The target is a RelE/StbE-family toxin from an addiction module of the Patescibacteria group, possibly a single domain of the protein. The binding site is mostly helical, with a little strand and loop, and mixes hydrophobic side chains with polar and charged ones.

Target sequence: MIEVKFTRSFKKRSLKLSRRNQQLQKNLAKQLTLFEQDPFHPSLKTHYLEGKRTHQLSIWIQNNLRALCVKRDDYYIFFDLINHDQYYH

The binder is a 117-residue nanobody.

Starting sequence: QVQLQESGGGLVQAGGSLRLSCAASGSTSSIVVMGWYRQAPGKQRELVAVIMRDIIFYADSVKGRFTISRDNAKNTVYLQMDSLRPEDTAVYYCNAYTLGRRPADYWGQGTQVTVSS

Co-folded model of the target and the binder:
Amino acid sequence: MIEVKFTRSFKKRSLKLSRRNQQLQKNLAKQLTLFEQDPFHPSLKTHYLEGKRTHQLSIWIQNNLRALCVKRDDYYIFFDLINHDQYYH
Amino acid sequence: QVQLQESGGGLVQAGGSLRLSCAASGSTSSIVVMGWYRQAPGKQRELVAVIMRDIIFYADSVKGRFTISRDNAKNTVYLQMDSLRPEDTAVYYCNAYTLGRRPADYWGQGTQVTVSS
């Protein structure tokens, strides 16, 4: 199984977006579980970002929301939850 | 299938503490989220605390007073409730969300918490 970790920033963003949105909590749990099984599963719509965000992976959570991670030697670390249209700020 | 059994509710004076437990049994390996919800008479069920991996969500009304924790070896979640207030009076329900073959929510029967002034 793929090991995943979360930054403090990711946890704070997750709390902010999810505290009144139980469906987001469930979708996040579902997508992270699927990621641990197969990071490039088609349902995740996983892809590398371009431009200034090289080596960052985007996975789809719901609607326009994406979770961003980077790969380390033996784990992935998730650092942000962000709308698709905000990648390049 | 998953079964959830809550325990630890009761009557306590304001300012006191209670610790709720929820033991999960059955097909527990598919559980990806567990949490606590509560429902006071005449109100909608509301989130209290949810745990997913090491990501924890609290309702604003309980943040700093309540602590959720999980013992994966026992498939049990706990809710430590400190500095209890009369407005915390409710039936507290344990919830588990599973992914298995078909994603599903499971709910316990509930445990009454009554906080007297």

Numbering runs sequentially along each chain, not by an antibody scheme. Every structure and binding effect here, however plausible, is computed rather than measured. Each variant is made from the best design so far, called the parent, and compared with it. Mutations are always in the binder, and the residues they contact belong to the target.

## Variant 1: Y97R+L99M

In CDR3, Tyr97 packs against the target's Lys26, and Leu99 against Lys30 and Thr33. How do arginine and methionine fare in their places?

Prediction: The variant ranks far lower, with no reliable binding mode. Arginine may be repelled by Lys26, though either mutation could be responsible.

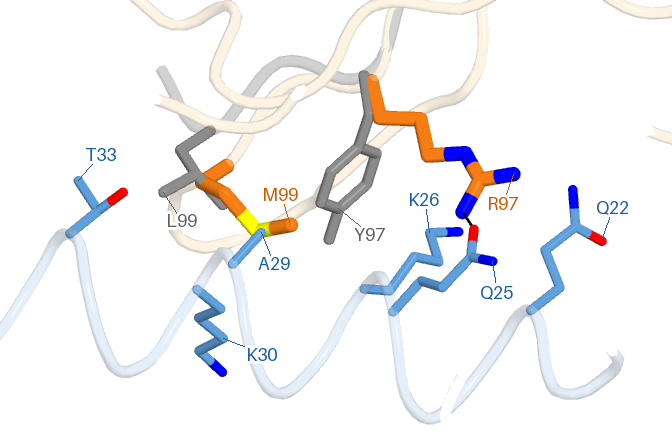
Y97R+L99M near target Lys26, Lys30 and Thr33, with old side chains gray, new ones orange and target residues blue. The close-ups each come from a single predicted structure, whose polar contacts are dashed; the text goes by what most predictions agree on, which may be fewer bonds.

## Variant 2: F57Y+Y97L

Phe57 in CDR2 lies against the target's Ser14, Leu15, Ser18 and Gln25. What happens if it gains a hydroxyl while Tyr97, on Lys26, becomes leucine?

Prediction: The pair is computed to be strongly unfavorable, and the complex is uncertain. Leucine may be a poor substitute for a flat ring against the lysine's carbon chain.

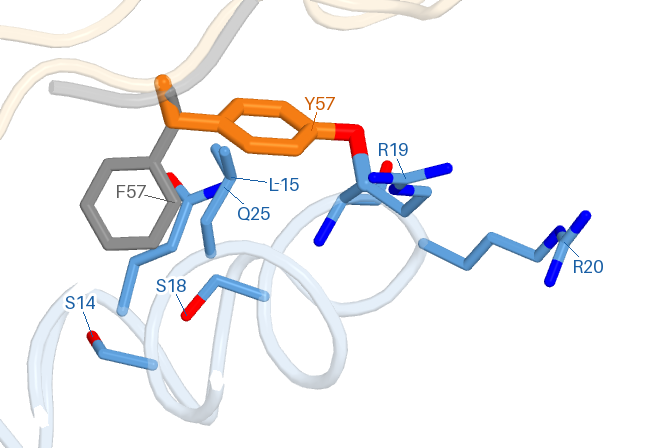
F57Y with target Ser14, Leu15, Ser18 and Gln25.

## Variant 3: R53K+I55V

In CDR2, Arg53 packs on the target's Phe6 and Leu32, hydrogen-bonds to Thr33 and forms a salt bridge with Glu36. Ile55 touches Phe6 and Phe10. What do two conservative swaps do?

Prediction: The variant underperforms badly in silico and finds no convincing placement. The charge survives, but both side chains shrink, perhaps leaving the aromatic patch poorly covered.

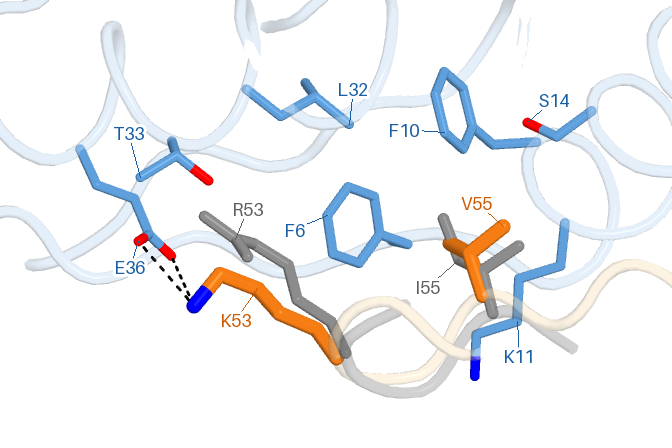
R53K+I55V with target Phe6, Phe10, Thr33 and Glu36.

## Variant 4: Y58R+Y97G

Tyr58 in CDR2 only grazes the target's Leu15, while Tyr97 rests on Lys26. How does the binder respond to arginine at the first and glycine at the second?

Prediction: Affinity is expected to fall sharply, and no dependable complex emerges. Stripping the side chain from Lys26's partner is the likelier cause.

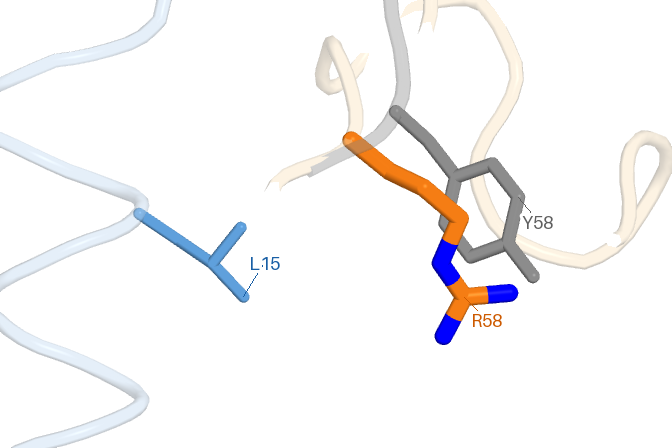
Y58R beside target Leu15.

## Variant 5: R53K+I55M

Arg53, the partner of the target's Glu36, again becomes lysine. What if Ile55, on Phe6 and Phe10, now becomes methionine?

Prediction: This variant ranks higher and becomes the parent. Lys53 keeps arginine's contacts, and Met55 extends to the target's Lys11, although the binder's Asp54 loses its salt bridge there. Only position 55 differs from variant 3, so methionine suits it better than valine, probably through its longer reach.

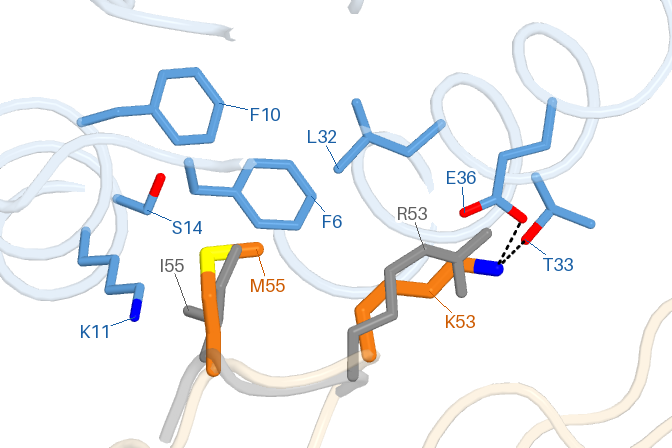
R53K+I55M with target Phe6, Phe10, Lys11 and Glu36.

## Variant 6: V32I+V50N

In this parent, Val32 of CDR1 packs on the target's Thr33, and Val50 of CDR2 hardly reaches Gln25. What comes of enlarging one and making the other polar?

Prediction: The mutations are expected to enhance affinity, and both are carried forward. Ile32 spreads across Ala29, Lys30 and Thr33, while Asn50 hydrogen-bonds to Gln25. The binder's Asp60 also gains a salt bridge with Arg20. Fuller packing and new polar pairings may each contribute.

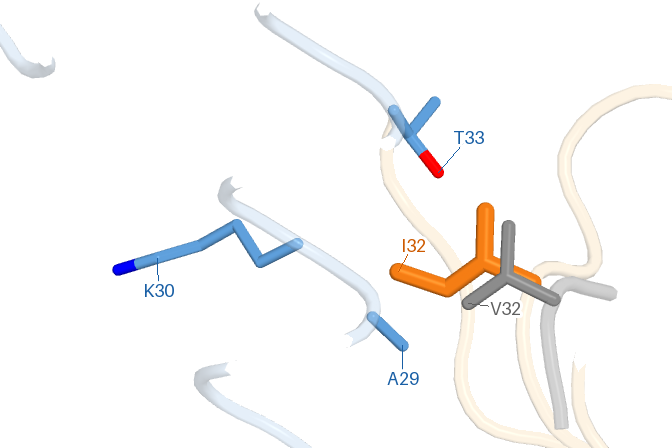
V32I with target Ala29, Lys30 and Thr33.

## Variant 7: K53A+I56Y

Lys53 contacts the target's Phe6, Leu32, Thr33 and Glu36, whereas Ile56 in CDR2 just brushes Leu15. What is the effect of alanine at 53 and tyrosine at 56?

Prediction: The variant underperforms in silico. Ala53 retains only Phe6, and Tyr56 makes no lasting contact. The missing salt bridge and hydrogen bond plausibly explain the drop.

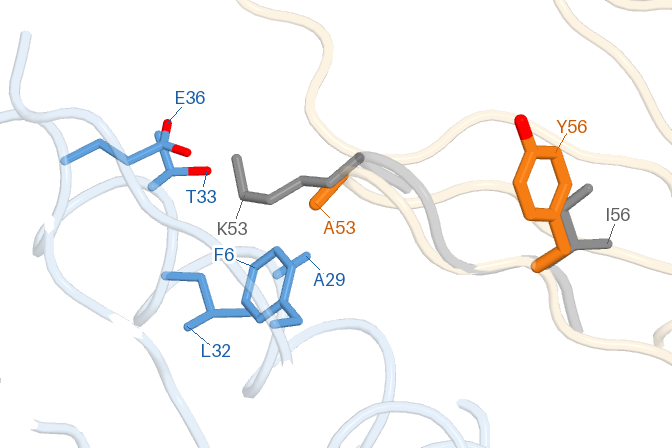
K53A+I56Y with target Phe6, Leu32, Thr33 and Glu36.

## Variant 8: F57Y+P103S

Phe57 now packs on the target's Leu15, Ser18 and Gln25, and Pro103 in CDR3 skims Lys30. How do tyrosine and serine compare?

Prediction: The pair is computed to be favorable and joins the parent. Tyr57 trades Gln25 for Arg19, a polar neighbor that may suit its hydroxyl, while Ser103 stays marginal. Elsewhere, the binder's Val33 and Tyr37 engage Lys26 and its Leu47 backbone hydrogen-bonds to Gln22, though the hydrogen bonds to Gln25 and Thr33 and the Arg20 salt bridge go. In hindsight, Y97L looks the likelier problem in variant 2.

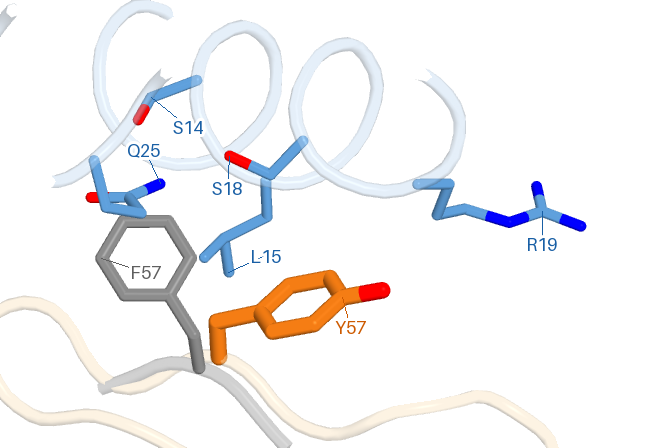
F57Y with target Leu15, Ser18, Arg19 and Gln25.

## Variant 9: M52N+S103T

Met52 in CDR2 packs against the target's Leu28, Ala29 and Leu32, and Ser103 sits at the fringe of Lys30. Where do asparagine and threonine leave the design?

Prediction: It outperforms the parent in silico and replaces it. Thr103 packs on Lys30, but Asn52 only grazes Gln25 and Ala29. The binder's Asp54 takes over Phe6 from Lys53 and gains a backbone hydrogen bond to Lys11, while nearing the like-charged Glu36. With so much hydrophobic packing lost, the contacts do not readily explain the gain.

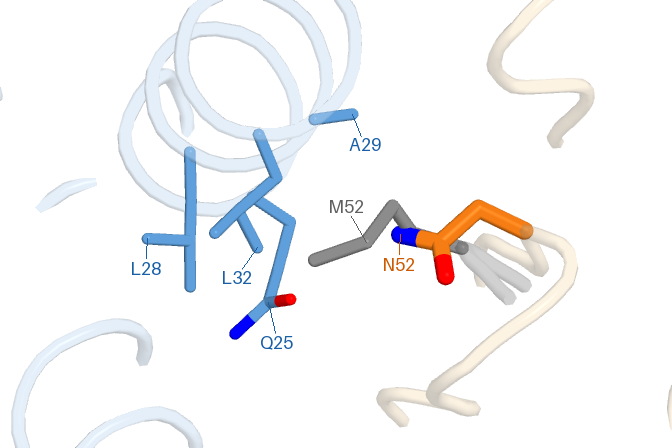
M52N with target Gln25, Leu28, Ala29 and Leu32.

## Variant 10: Y57F+Y97W

Tyr57 covers the target's Leu15, Ser18 and Arg19, and Tyr97 still meets Lys26. What if they become phenylalanine and tryptophan?

Prediction: The variant ranks much lower, with no trustworthy docking arrangement. Earlier parents carried Phe57, so suspicion falls on tryptophan, which may be too bulky here.

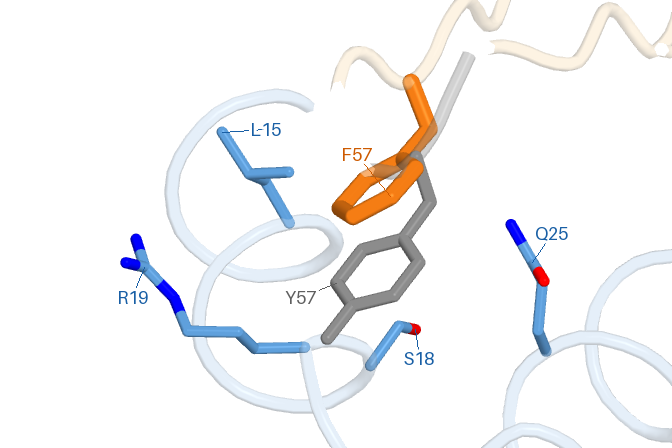
Y57F with target Leu15, Ser18 and Arg19.

## Variant 11: Y97N+T103D

Tyr97 and Thr103 pack against the target's Lys26 and Lys30, respectively. How do an amide and an acid serve beside these lysines?

Prediction: They are expected to reduce affinity greatly, and the binder's position becomes uncertain. Any attraction from aspartate apparently cannot make up for the packing removed.

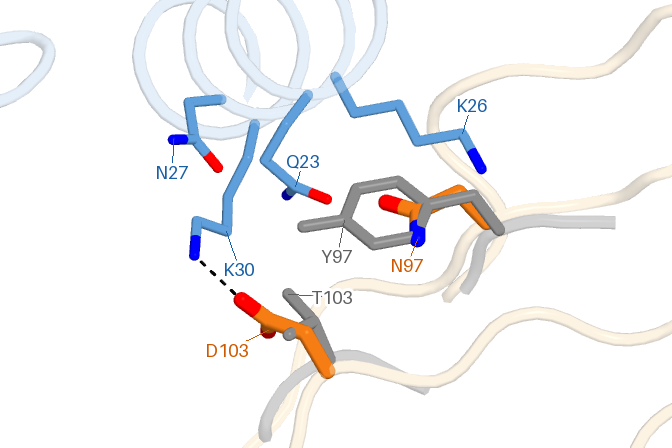
Y97N+T103D with target Lys26 and Lys30.

## Variant 12: N50S+N95F

Asn50 now has little contact with the target's Gln25, while Asn95 in CDR3 hydrogen-bonds to Lys26. What do serine and phenylalanine bring?

Prediction: The combination is computed to be highly unfavorable, without a credible complex. Phenylalanine cannot accept that hydrogen bond and may crowd the lysine, though serine's share is unknown.

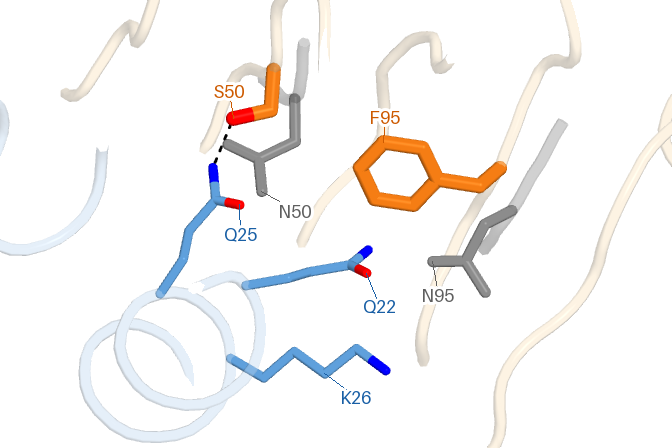
N50S+N95F with target Gln22, Gln25 and Lys26.

## Variant 13: N52A+K53E

Asn52 lightly touches the target's Gln25 and Ala29, and Lys53 pairs with Glu36. What follows from trimming the first and reversing the charge of the second?

Prediction: The variant ranks far below the parent, and its binding mode is unresolved. Glu53 would probably repel Glu36, especially with the binder's Asp54 already close by.

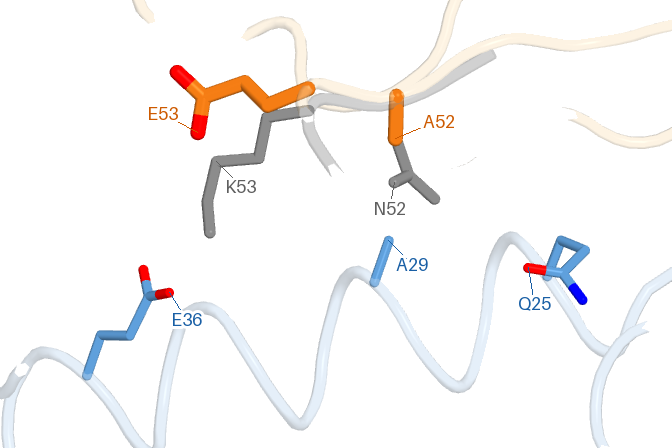
N52A+K53E laid onto the parent's pose, with target Gln25, Ala29 and Glu36.

## Variant 14: M55I+Y57F

Met55 now packs on the target's Lys11 and Ser14, and Tyr57 on Leu15, Ser18 and Arg19. How does restoring both starting residues play out?

Prediction: The variant underperforms in silico. Phe57 keeps the same partners, but Ile55 packs on Phe6 instead. The binder's Asp54 gives up Phe6 and swaps its backbone hydrogen bond to Lys11 for a salt bridge. Methionine's reach may again matter, though the missing hydroxyl could too.

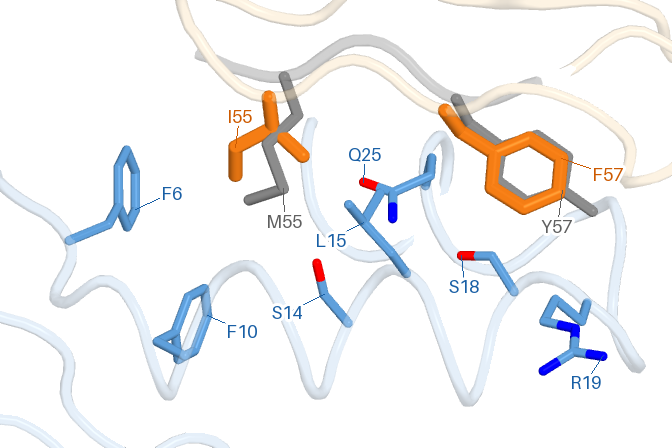
M55I+Y57F with target Phe6, Ser14, Leu15, Ser18 and Arg19.

## Variant 15: N52D+L99M

Asn52 borders the target's Gln25 and Ala29, while Leu99 packs on Lys30, Thr33 and Leu34. What happens with the similarly sized aspartate and methionine?

Prediction: A large loss of affinity is expected, with no well-defined complex. Aspartate may be left without a charge partner, or methionine may fit the helix less snugly. L99M also appears in variant 1, but never alone.

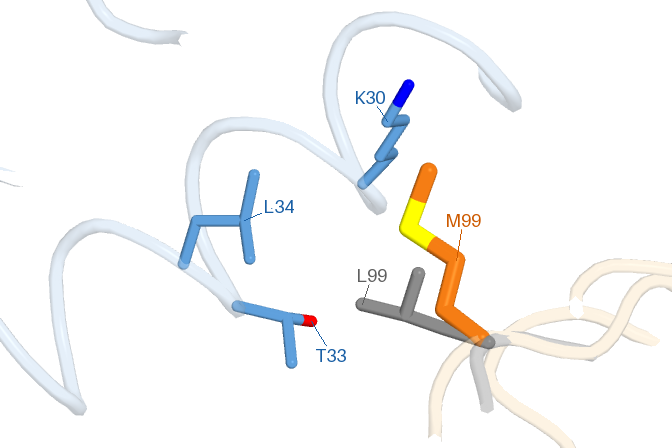
L99M laid onto the parent's pose, with target Lys30, Thr33 and Leu34.

## Variant 16: V33A+I56R

Val33 in CDR1 packs on the target's Lys26, and Ile56 remains at the edge of Leu15. How do alanine and arginine perform?

Prediction: The variant ranks lower. Ala33 merely brushes Ala29, and Arg56 stays peripheral. The binder's Tyr37 moves its hydrogen bond from Lys26 to Gln22, and the backbone bonds to Gln22 and Lys11 disappear. Loosening the grip on Lys26 is a plausible cause.

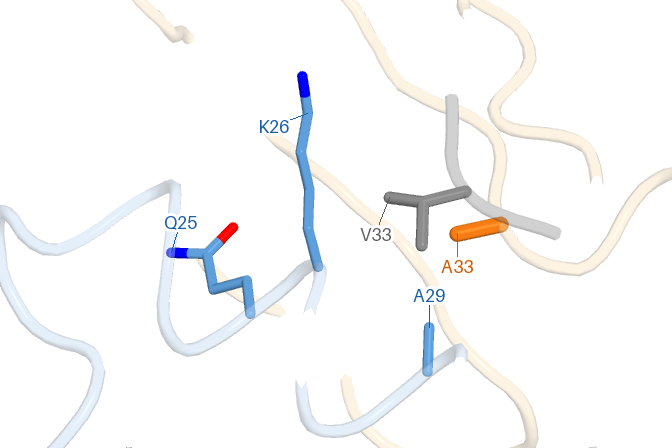
V33A with target Gln25, Lys26 and Ala29.

## What the target wants

The best design is variant 9, which differs from the start by V32I+V50N+M52N+R53K+I55M+F57Y+P103T. It ranks far higher than the start, and its interface is predicted with confidence.

Final sequence: QVQLQESGGGLVQAGGSLRLSCAASGSTSSIIVMGWYRQAPGKQRELVANINKDMIYYADSVKGRFTISRDNAKNTVYLQMDSLRPEDTAVYYCNAYTLGRRTADYWGQGTQVTVSS

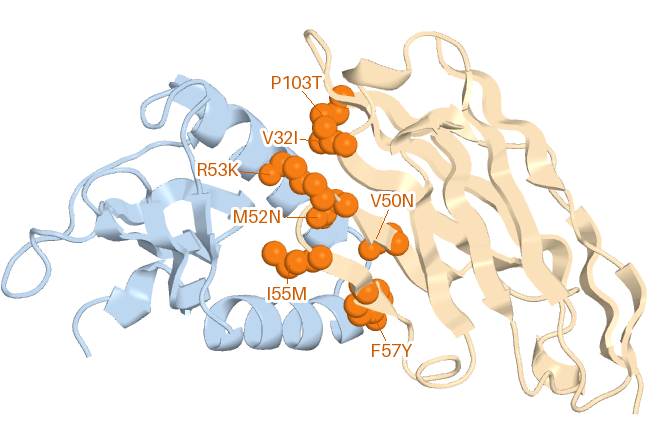
The whole final complex, target pale blue and binder pale orange, with side chains that differ from the start as orange spheres.

The predictions favor surrounding the target's Lys26 with packing from Val33 and Tyr97, hydrogen bonds from Tyr37 and Asn95, and a salt bridge from Asp105. Every variant replacing Tyr97 ranks far lower, although each carries a second mutation. Farther along the helix, the target's Ala29, Lys30, Thr33 and Leu34 suit branched side chains, supplied by Ile32, Leu99 and Thr103.

In CDR2, the predictions favor a positive residue at 53 facing the target's Glu36, a long, flexible methionine at 55 against Lys11 and Ser14, and an aromatic ring at 57, tyrosine in the best design, over Leu15, Ser18 and Arg19. The binder's Asp60 adds a salt bridge to Arg19, and its Leu47 backbone holds Gln22.

With the caution that mutations come in pairs, the predictions argue against losing the positive charge at 53, shrinking 33 or 55, putting bulk at 95, and replacing Tyr97 or Leu99.